# Designing a nanobody against SufU

The target is the bacterial zinc-dependent sulfurtransferase SufU.

Target sequence: MSTAETDLYQELVVDHKRAPRNFGTLPAPTHHARGHNPQCGDDLSVELCVEQGCLKGIRFNGQGCAICIASASMMTEAVKGREVEFATQLQQRFRAVITGQLEPEEAQLGKLVSLAGVRRYPSRVKCALLGWHALMHALTDPADAPAVSTEPTESTPTNTP

Starting nanobody, numbered sequentially: QLQLVETGGGLVKPGGSLRLSCVVSGFTISDYGMAWVRQAPGKELEWVSTILRGGAATYYEDSVRGRFTISTDNAKNTLYLQMSSLKPEDTAVYYCARAYRGSDGLEFVYDPWGQGTQVTVSS

In silico complex, binder last:
């Protein structure tokens, strides 16, 4: 963490880093994914209980920087008990804010607005998105898929028949 | 060997219905996301519908919402697309594919694909 980034560590971000919500594992998850950010070494997993299109349970576990942990913690609070479609739309709005494409006041982010300052620090955008990437991959990809990376791979499948 | 085989295409009049089937071997469809993608003559591939792993959610392209229904029969390892109120603009080759999330968490990437089945909507 650099001293130039001290404005990222609002009280709410520090709280979620020190006391992450929904931290741990689920007893009988229906969906799972891992995520890794090779640039900063963040490594976390997400477990879901999905029933009838709703996230009935969500937990995350792992290690990472304060931005990664706080973002994952706030994510679990925001989407727990909500529809999968809601979580997908929230992820899109959050990404738009932290990449500078949408104003925080217009995005309806709730507590996630405390992370809007990430937009000024491009190297931290991937930290903030790691938990969200893991969530989206858990909803789609098989349980035995490799950990999702914030960096592109050389063996990306072609998107044509 | 992974194999996806589409059937159920054909010629149908406007307003008619068809049910496409995609029989999968080599993997269990309930462990993956699955999708239908179509290509009209002379046009680019167009995403039609996706069902997320374990049926977590279904999504539809706007022009087919309310007319098409994606579903699975896990016991037969088969993906379906029920198409109703068909229009001439629905004429295309329809492919089933296994779907993954791309590295950005937003877009889908497909691998493998089926060979496709032709749907023609014409008077």
């Amino acid at each position: 963490m650099s001293t130039a980034e001290t404005d990222l560590y609002q009280e709410l971000v520090v709280d979620h880093k020190r006391a992450p919500r929904n931290f741990g594992t689920l007893p009988a998850p229906t969906h799972h994914a891992r995520g890794h950010n090779p640039q900063c070494g963040d490594d976390l997993s997400v477990e879901l209980c999905v029933e009838q299109g709703c996230l009935k349970g969500i937990r995350f576990n792992g290690q990472g920087c304060a931005i990664c942990i706080a973002s994952a913690s706030m994510m679990t609070e925001a989407v727990k008990g909500r529809e999968v479609e809601f979580a997908t739309q929230l992820q899109q709005r959050f990404r738009a804010v932290i990449t500078g494409q949408l104003e925080p006041e217009e995005a309806q982010l709730g507590k996630l607005v405390s992370l809007a300052g990430v937009r000024r620090y491009p190297s931290r955008v991937k930290c903030a998105l790691l938990g969200w990437h893991a969530l989206m991959h858990a909803l789609t990809d098989p349980a035995d898929a490799p950990a999702v990376s914030t960096e592109p791979t050389e063996s990306t499948p072609t998107n044509t028949p | 060997q992974l194999q996806l085989v589409e059937t159920g295409g054909g010629l149908v009049k406007p307003g008619g219905s068809l049910r496409l089937s995609c029989v999968v071997s080599g993997f269990t469809i309930s462990d993956y996301g699955m999708a239908w993608v179509r290509q009209a003559p002379g046009k680019e591939l167009e995403w039609v519908s996706t069902i997320l792993r374990g049926g977590a959610a279904t999504y539809y392209e706007d022009s087919v919402r309310g007319r098409f229904t994606i579903s699975t029969d896990n016991a037969k390892n088969t993906l379906y697309l029920q198409m109703s109120s068909l229009k001439p603009e629905d004429t295309a080759v329809y492919y089933c594919a296994r779907a993954y999330r791309g590295s950005d968490g937003l877009e889908f990437v497909y691998d493998p694909w089926g060979q496709g089945t032709q749907v023609t909507v014409s008077s």

All structures and binding effects here are computed, not measured.

## Thr101 and Leu108

In the nanobody's CDR3, Arg101 contacts SufU's Met136, His137, Thr140 and Asp141, while Phe108 rests on that same threonine. What does threonine in place of Arg101, with leucine in place of Phe108, do to binding?

It is predicted to impair it greatly, so the starting design remains the running best. No reliable pose emerges, perhaps because the shorter side chains cannot cover this patch.

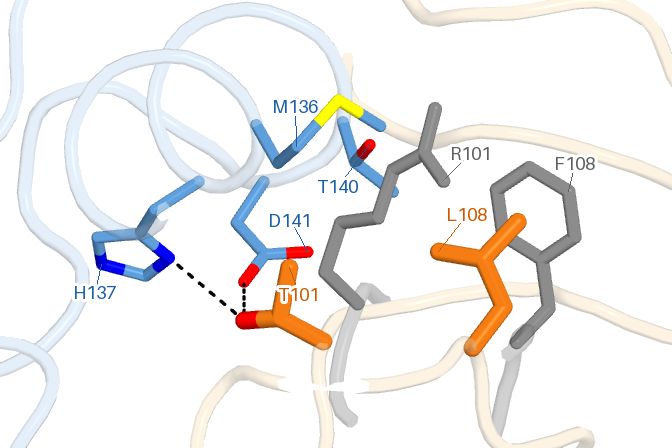
Thr101 and Leu108 (orange) and the old side chains (gray), with SufU's Met136, His137 and Thr140 (blue). Here and below, any dashes link polar atoms that lie close in one sampled model; the text counts only contacts that most of the models share.

## Arg100 and Glu108

CDR3's Tyr100 lies against SufU's Asp141 and Pro142, and Phe108 against its Thr140. What affinity change is expected from arginine in place of Tyr100 and glutamate in place of Phe108?

A large decrease, with no dependable pose. Burying glutamate's charge may be costly, but this mutant cannot separate the edits.

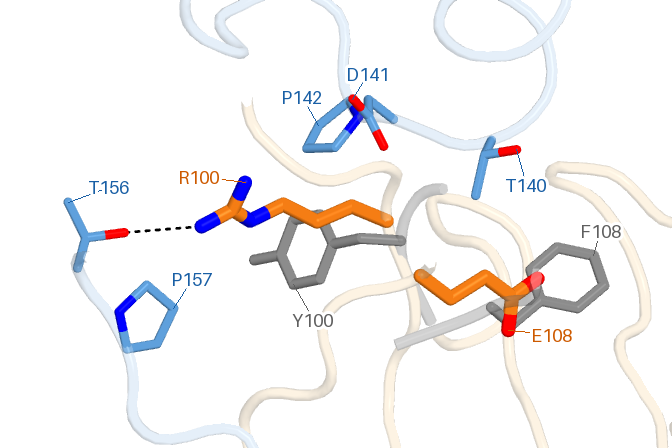
Arg100 and Glu108 with SufU's Thr140, Asp141 and Pro142.

## Ile31, Thr100 and Leu103

CDR1's Asp31 grazes the target loop where Tyr100 sits, and CDR3's Ser103 brushes SufU's His133 and Ser149. Any benefit from isoleucine in place of Asp31, threonine in place of Tyr100 and leucine in place of Ser103?

None: together they are a large predicted liability. The complex is too uncertain to show why.

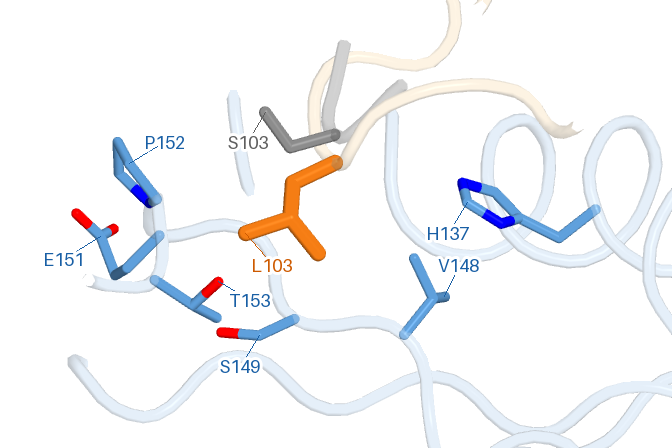
Leu103, laid onto the earlier pose, with SufU's His137, Val148 and Ser149.

## Phe52, Val99 and Phe106

CDR2's Leu52 touches SufU's Leu139 and Thr140. In CDR3, Ala99 hardly reaches the target, and Leu106 meets its Arg95. How does binding respond to phenylalanine in place of both Leu52 and Leu106, with valine in place of Ala99?

Predicted binding improves, and this becomes the running best. On SufU, Phe52 adds Val84 and Met136, Val99 settles against Thr140, and Phe106 adds Leu129 and His133. The pose shifts, bringing the nanobody's Ala56 onto the target and costing Tyr100 its earlier contacts. Larger hydrophobic side chains probably fill this helical surface better, though no edit can be credited alone.

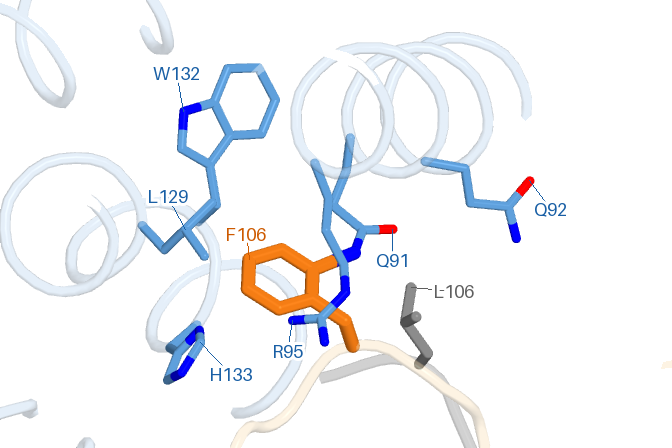
Phe106 with SufU's Arg95, Leu129 and His133.

## His59

CDR2's Tyr59 lies along a SufU helix at Glu85, Thr88 and Gln89. What is the expected affinity change with histidine in place of Tyr59?

A decrease. Histidine keeps only the Glu85 contact, suggesting that its smaller ring cannot span the helical turn.

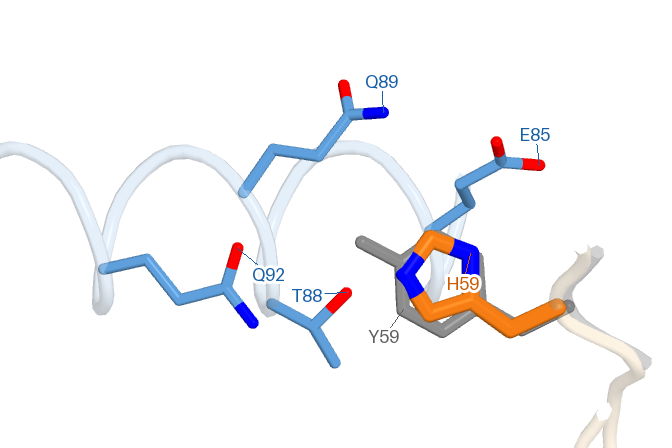
His59 with SufU's Glu85, Thr88 and Gln89.

## Ala33 and Asn103

CDR1's Gly33 shares a backbone hydrogen bond with SufU's Thr140, while Ser103 skims the target's C-terminal tail. Any gain from alanine in place of Gly33 and asparagine in place of Ser103?

Yes, a predicted benefit, and both carry forward. Ala33 keeps the bond and nestles against Thr140. Asn103 hydrogen-bonds to the backbone of SufU's Glu151 and touches its Pro152. The added methyl, the longer polar reach or both may help.

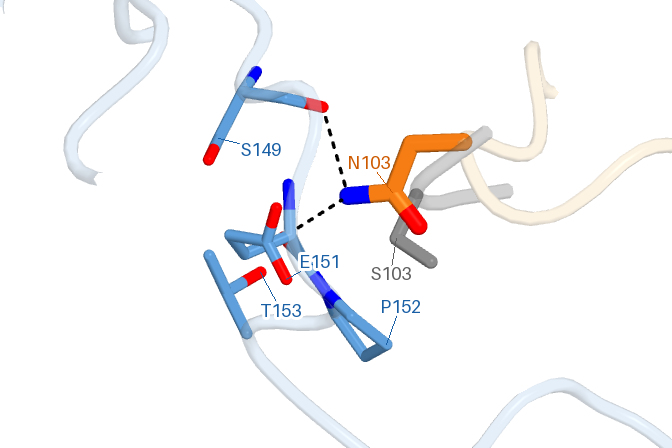
Asn103 with SufU's Glu151 and Pro152.

## His33 and Tyr53

Ala33 adjoins SufU's Thr140, and CDR2's Arg53 hydrogen-bonds with the target's His31, Ala138, Leu139 and Asp141. What do histidine in place of Ala33 and tyrosine in place of Arg53 mean for binding?

They severely impair modelled binding, leaving no credible pose. Histidine may crowd a tight spot, and tyrosine probably cannot reproduce arginine's bonds to backbone carbonyls.

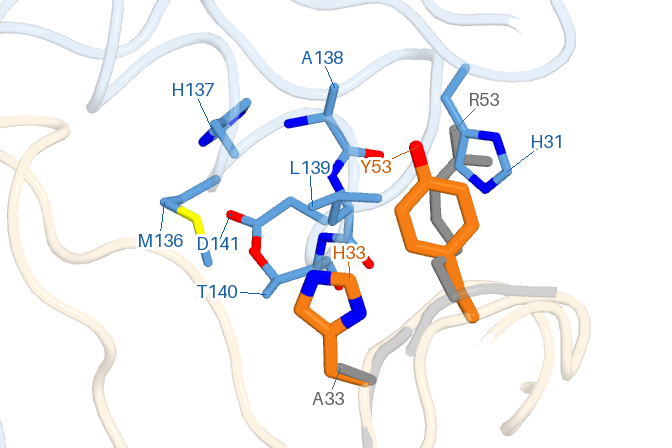
His33 and Tyr53, laid onto the earlier pose, with SufU's His31 and Ala138 through Asp141.

## Arg100

Tyr100 now leans on SufU's Pro157. How is affinity expected to change with arginine in place of Tyr100?

It increases, giving a new running best. Arg100 forms a salt bridge with SufU's Asp141, touches its Val148 and hydrogen-bonds to its Pro146 backbone. The neighbouring Arg101 gains hydrogen bonds too. Charge pairing likely helps, so this edit's earlier setback may reflect Glu108 or the different background.

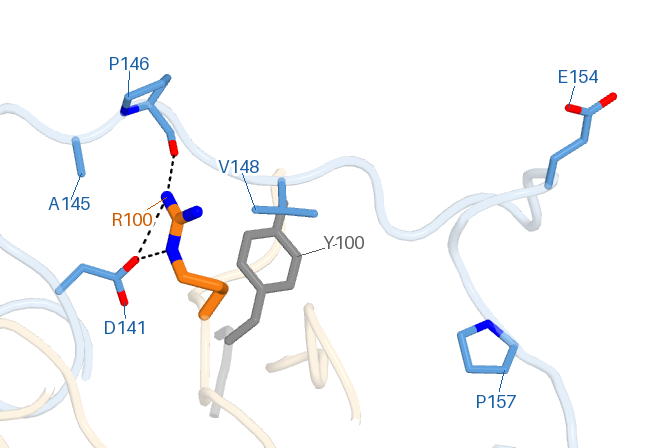
Arg100 with SufU's Asp141, Pro146 and Val148.

## Leu52, Leu106 and Asn107

Phe52 and Phe106 cover target helices, and CDR3's Glu107 pairs with SufU's Arg95. Any benefit from leucine in place of both Phe52 and Phe106, with asparagine in place of Glu107?

None: the predicted penalty is large, and the pose unresolved. Reduced hydrophobic coverage and loss of the salt bridge are both plausible causes.

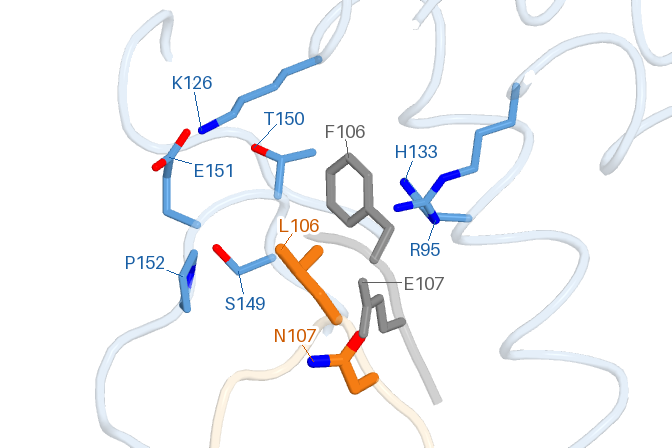
Leu106 and Asn107 with SufU's Arg95, Lys126 and His133.

## Arg59 and Met102

Tyr59 now also hydrogen-bonds to SufU's Gln92, while CDR3's Gly102 scarcely meets the tail. How does binding fare with arginine in place of Tyr59 and methionine in place of Gly102?

Far worse, by prediction. Arg59 misses SufU's Gln89 and Gln92, Met102 touches its Pro157, and the nanobody's Arg101 loses contacts. Removing the ring may loosen the helix contact, while replacing glycine may distort CDR3.

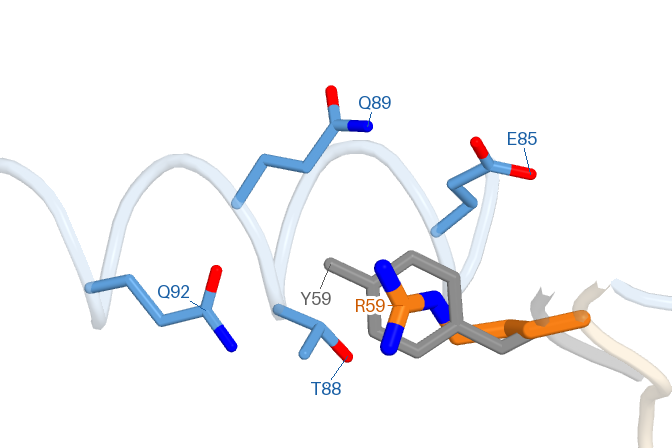
Arg59 with SufU's Glu85, Thr88, Gln89 and Gln92.

## Tyr100, Ser103 and Leu106

Arg100 pairs with SufU's Asp141, Asn103 now holds its Val148 through Thr150, and Phe106 covers its Lys126, Leu129 and His133. What affinity change is expected from tyrosine in place of Arg100, serine in place of Asn103 and leucine in place of Phe106?

A steep decrease, without a trustworthy pose. These reversions probably weaken CDR3's hold on both helix and tail.

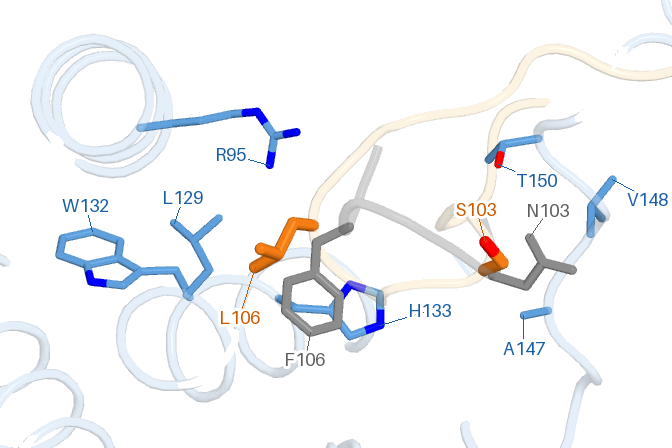
Ser103 and Leu106, laid onto the earlier pose, with SufU's Leu129, His133, Val148 and Thr150.

## Ile31, Gln32 and Gln59

In CDR1, Asp31 grazes SufU's Pro142 and Tyr32 rests on it, while CDR2's Tyr59 lines the helix. Any advantage from isoleucine in place of Asp31 and glutamine in place of both Tyr32 and Tyr59?

No, they are a major predicted liability. Gln32 still meets Pro142, and Gln59 contacts SufU's Glu85 and Thr88, but the pose moves and Arg100 loses its salt bridge. The rings may help position the nanobody.

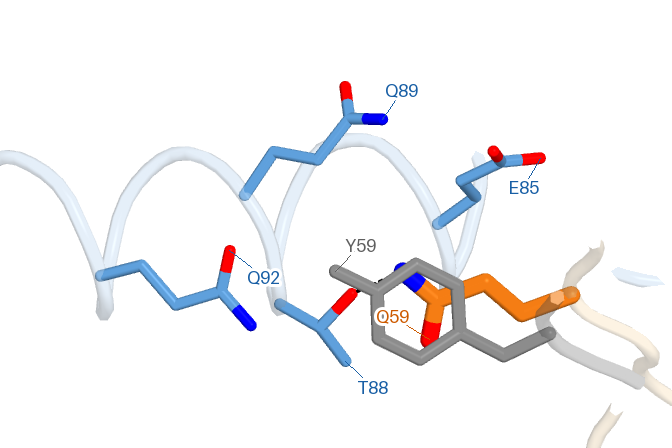
Gln59 with SufU's Glu85 and Thr88.

## Tyr53 and His104

Arg53 grips SufU's Leu139 through Asp141, whereas CDR3's Asp104 only brushes its Lys126 and Thr150. What happens to binding with tyrosine in place of Arg53 and histidine in place of Asp104?

It is predicted to suffer badly, and no convincing pose forms. Losing arginine's hydrogen bonds is a likely cause, though His104 may contribute.

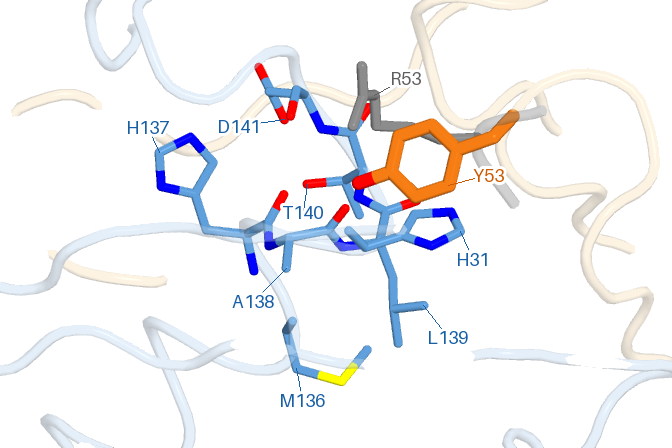
Tyr53, laid onto the earlier pose, with SufU's Leu139, Thr140 and Asp141.

## Ala109

CDR3's Val109 sits against SufU's Val148 and Thr150. Which way is affinity expected to move with alanine in place of Val109?

Down. Ala109 meets the target's Pro157 instead, the pose shifts, and Arg100's salt bridge disappears. Valine's branched bulk may steady the tail.

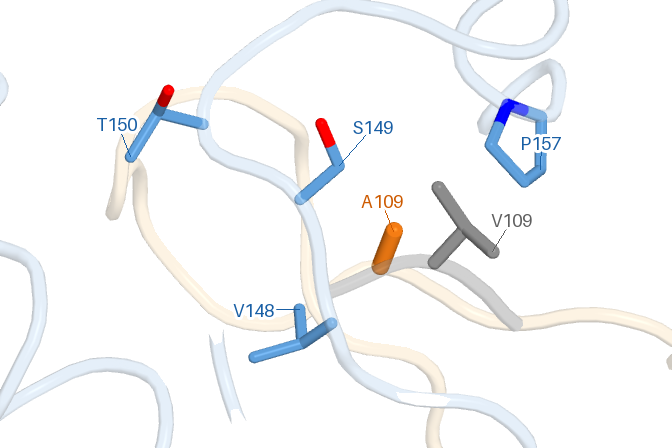
Ala109 with SufU's Val148, Thr150 and Pro157.

## Ser31, Tyr53 and Lys101

Asp31 is peripheral, Arg53 holds target backbone, and Arg101 hydrogen-bonds with SufU's His137, Asp141, Ala145 and Val148. Any benefit from serine in place of Asp31, tyrosine in place of Arg53 and lysine in place of Arg101?

None: predicted binding is far poorer, with no settled pose. Lysine keeps the charge without arginine's forked hydrogen-bonding group, but Tyr53 could equally explain the loss.

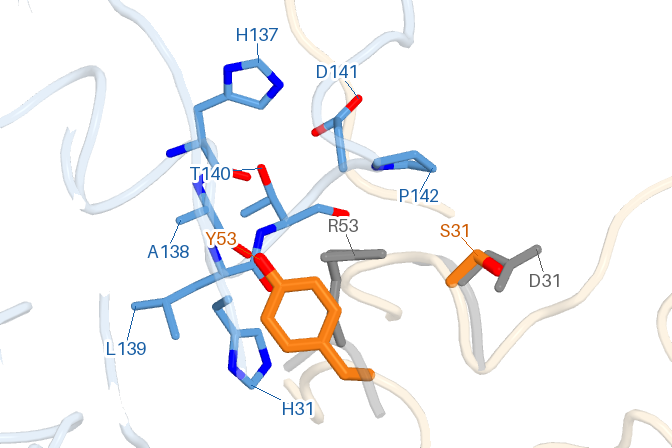
Ser31 and Tyr53, laid onto the earlier pose, with SufU's Leu139 through Pro142.

## Met32

Tyr32 rests on SufU's Pro142. How does methionine in place of Tyr32 affect binding?

It sharply impairs predicted binding. Met32 still touches the proline, but Arg100 loses its salt bridge and its bond to the target backbone. A flat ring may brace this loop better than flexible methionine or glutamine.

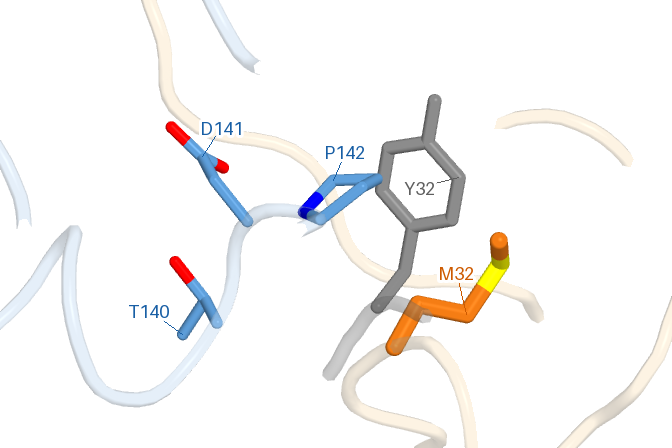
Met32 with SufU's Thr140, Asp141 and Pro142.

## Val29, Leu108 and Thr109

CDR1's Ile29 makes no lasting target contact, Phe108 covers SufU's Met136 and Thr140, and Val109 meets its Val148 and Thr150. What is the expected affinity change for valine in place of Ile29, leucine in place of Phe108 and threonine in place of Val109?

A large decrease. Neither Val29 nor Leu108 holds the target, Thr109 meets SufU's Pro157, and Arg101 loses hydrogen bonds. Weaker hydrophobic packing may unsettle CDR3.

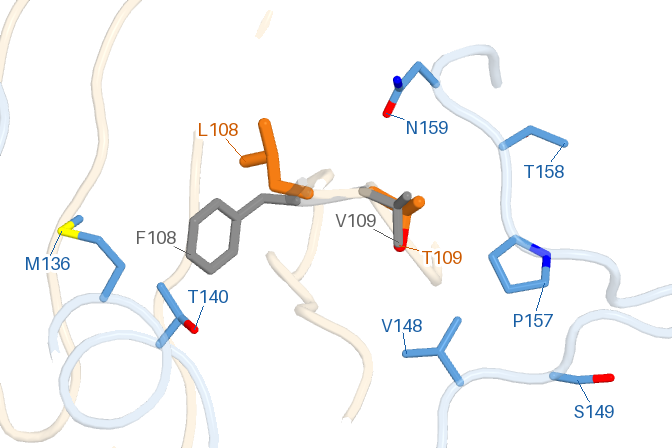
Leu108 and Thr109 with SufU's Met136, Thr140, Val148 and Pro157.

## Which design is best overall?

The mutant carrying Ala33, Phe52, Val99, Arg100, Asn103 and Phe106 has a confidently modelled interface and is predicted to bind far better than the start.

Final sequence: QLQLVETGGGLVKPGGSLRLSCVVSGFTISDYAMAWVRQAPGKELEWVSTIFRGGAATYYEDSVRGRFTISTDNAKNTLYLQMSSLKPEDTAVYYCARVRRGNDGFEFVYDPWGQGTQVTVSS

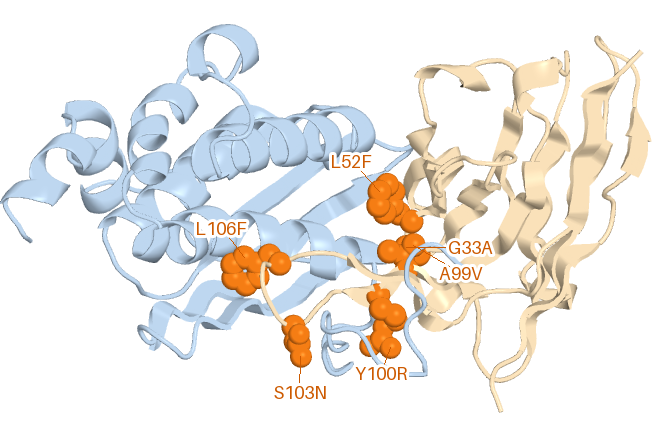
The final complex, with SufU pale blue, the nanobody pale orange and changed side chains as orange spheres.

## What does SufU want from a binder?

On the target's helices, the predictions favor aromatic rings: Phe52 against SufU's Val84, Met136 and Leu139, Tyr59 along its Glu85 to Gln92 stretch, Phe106 over its Leu129 and His133, and Phe108 on its Met136. Compact, nonpolar Ala33 and Val99 fit around the target's Thr140.

From there into the tail, they favor hydrogen-bond donors that reach exposed backbone: the nanobody's Arg53, Arg100, Arg101 and Asn103. Tyr32 supplies a ring for SufU's Pro142, and Val109 a branched partner for its Val148. Charges match, with Arg100 facing the target's Asp141 and Glu107 its Arg95.

The evidence is clearest at nanobody positions 32, 59, 100 and 109, each edited alone; the rest comes from combined edits and contacts. The predictions argue against replacing the interface tyrosines, shrinking the hydrophobic contacts or exchanging the arginines, even when the substitute still touches the target.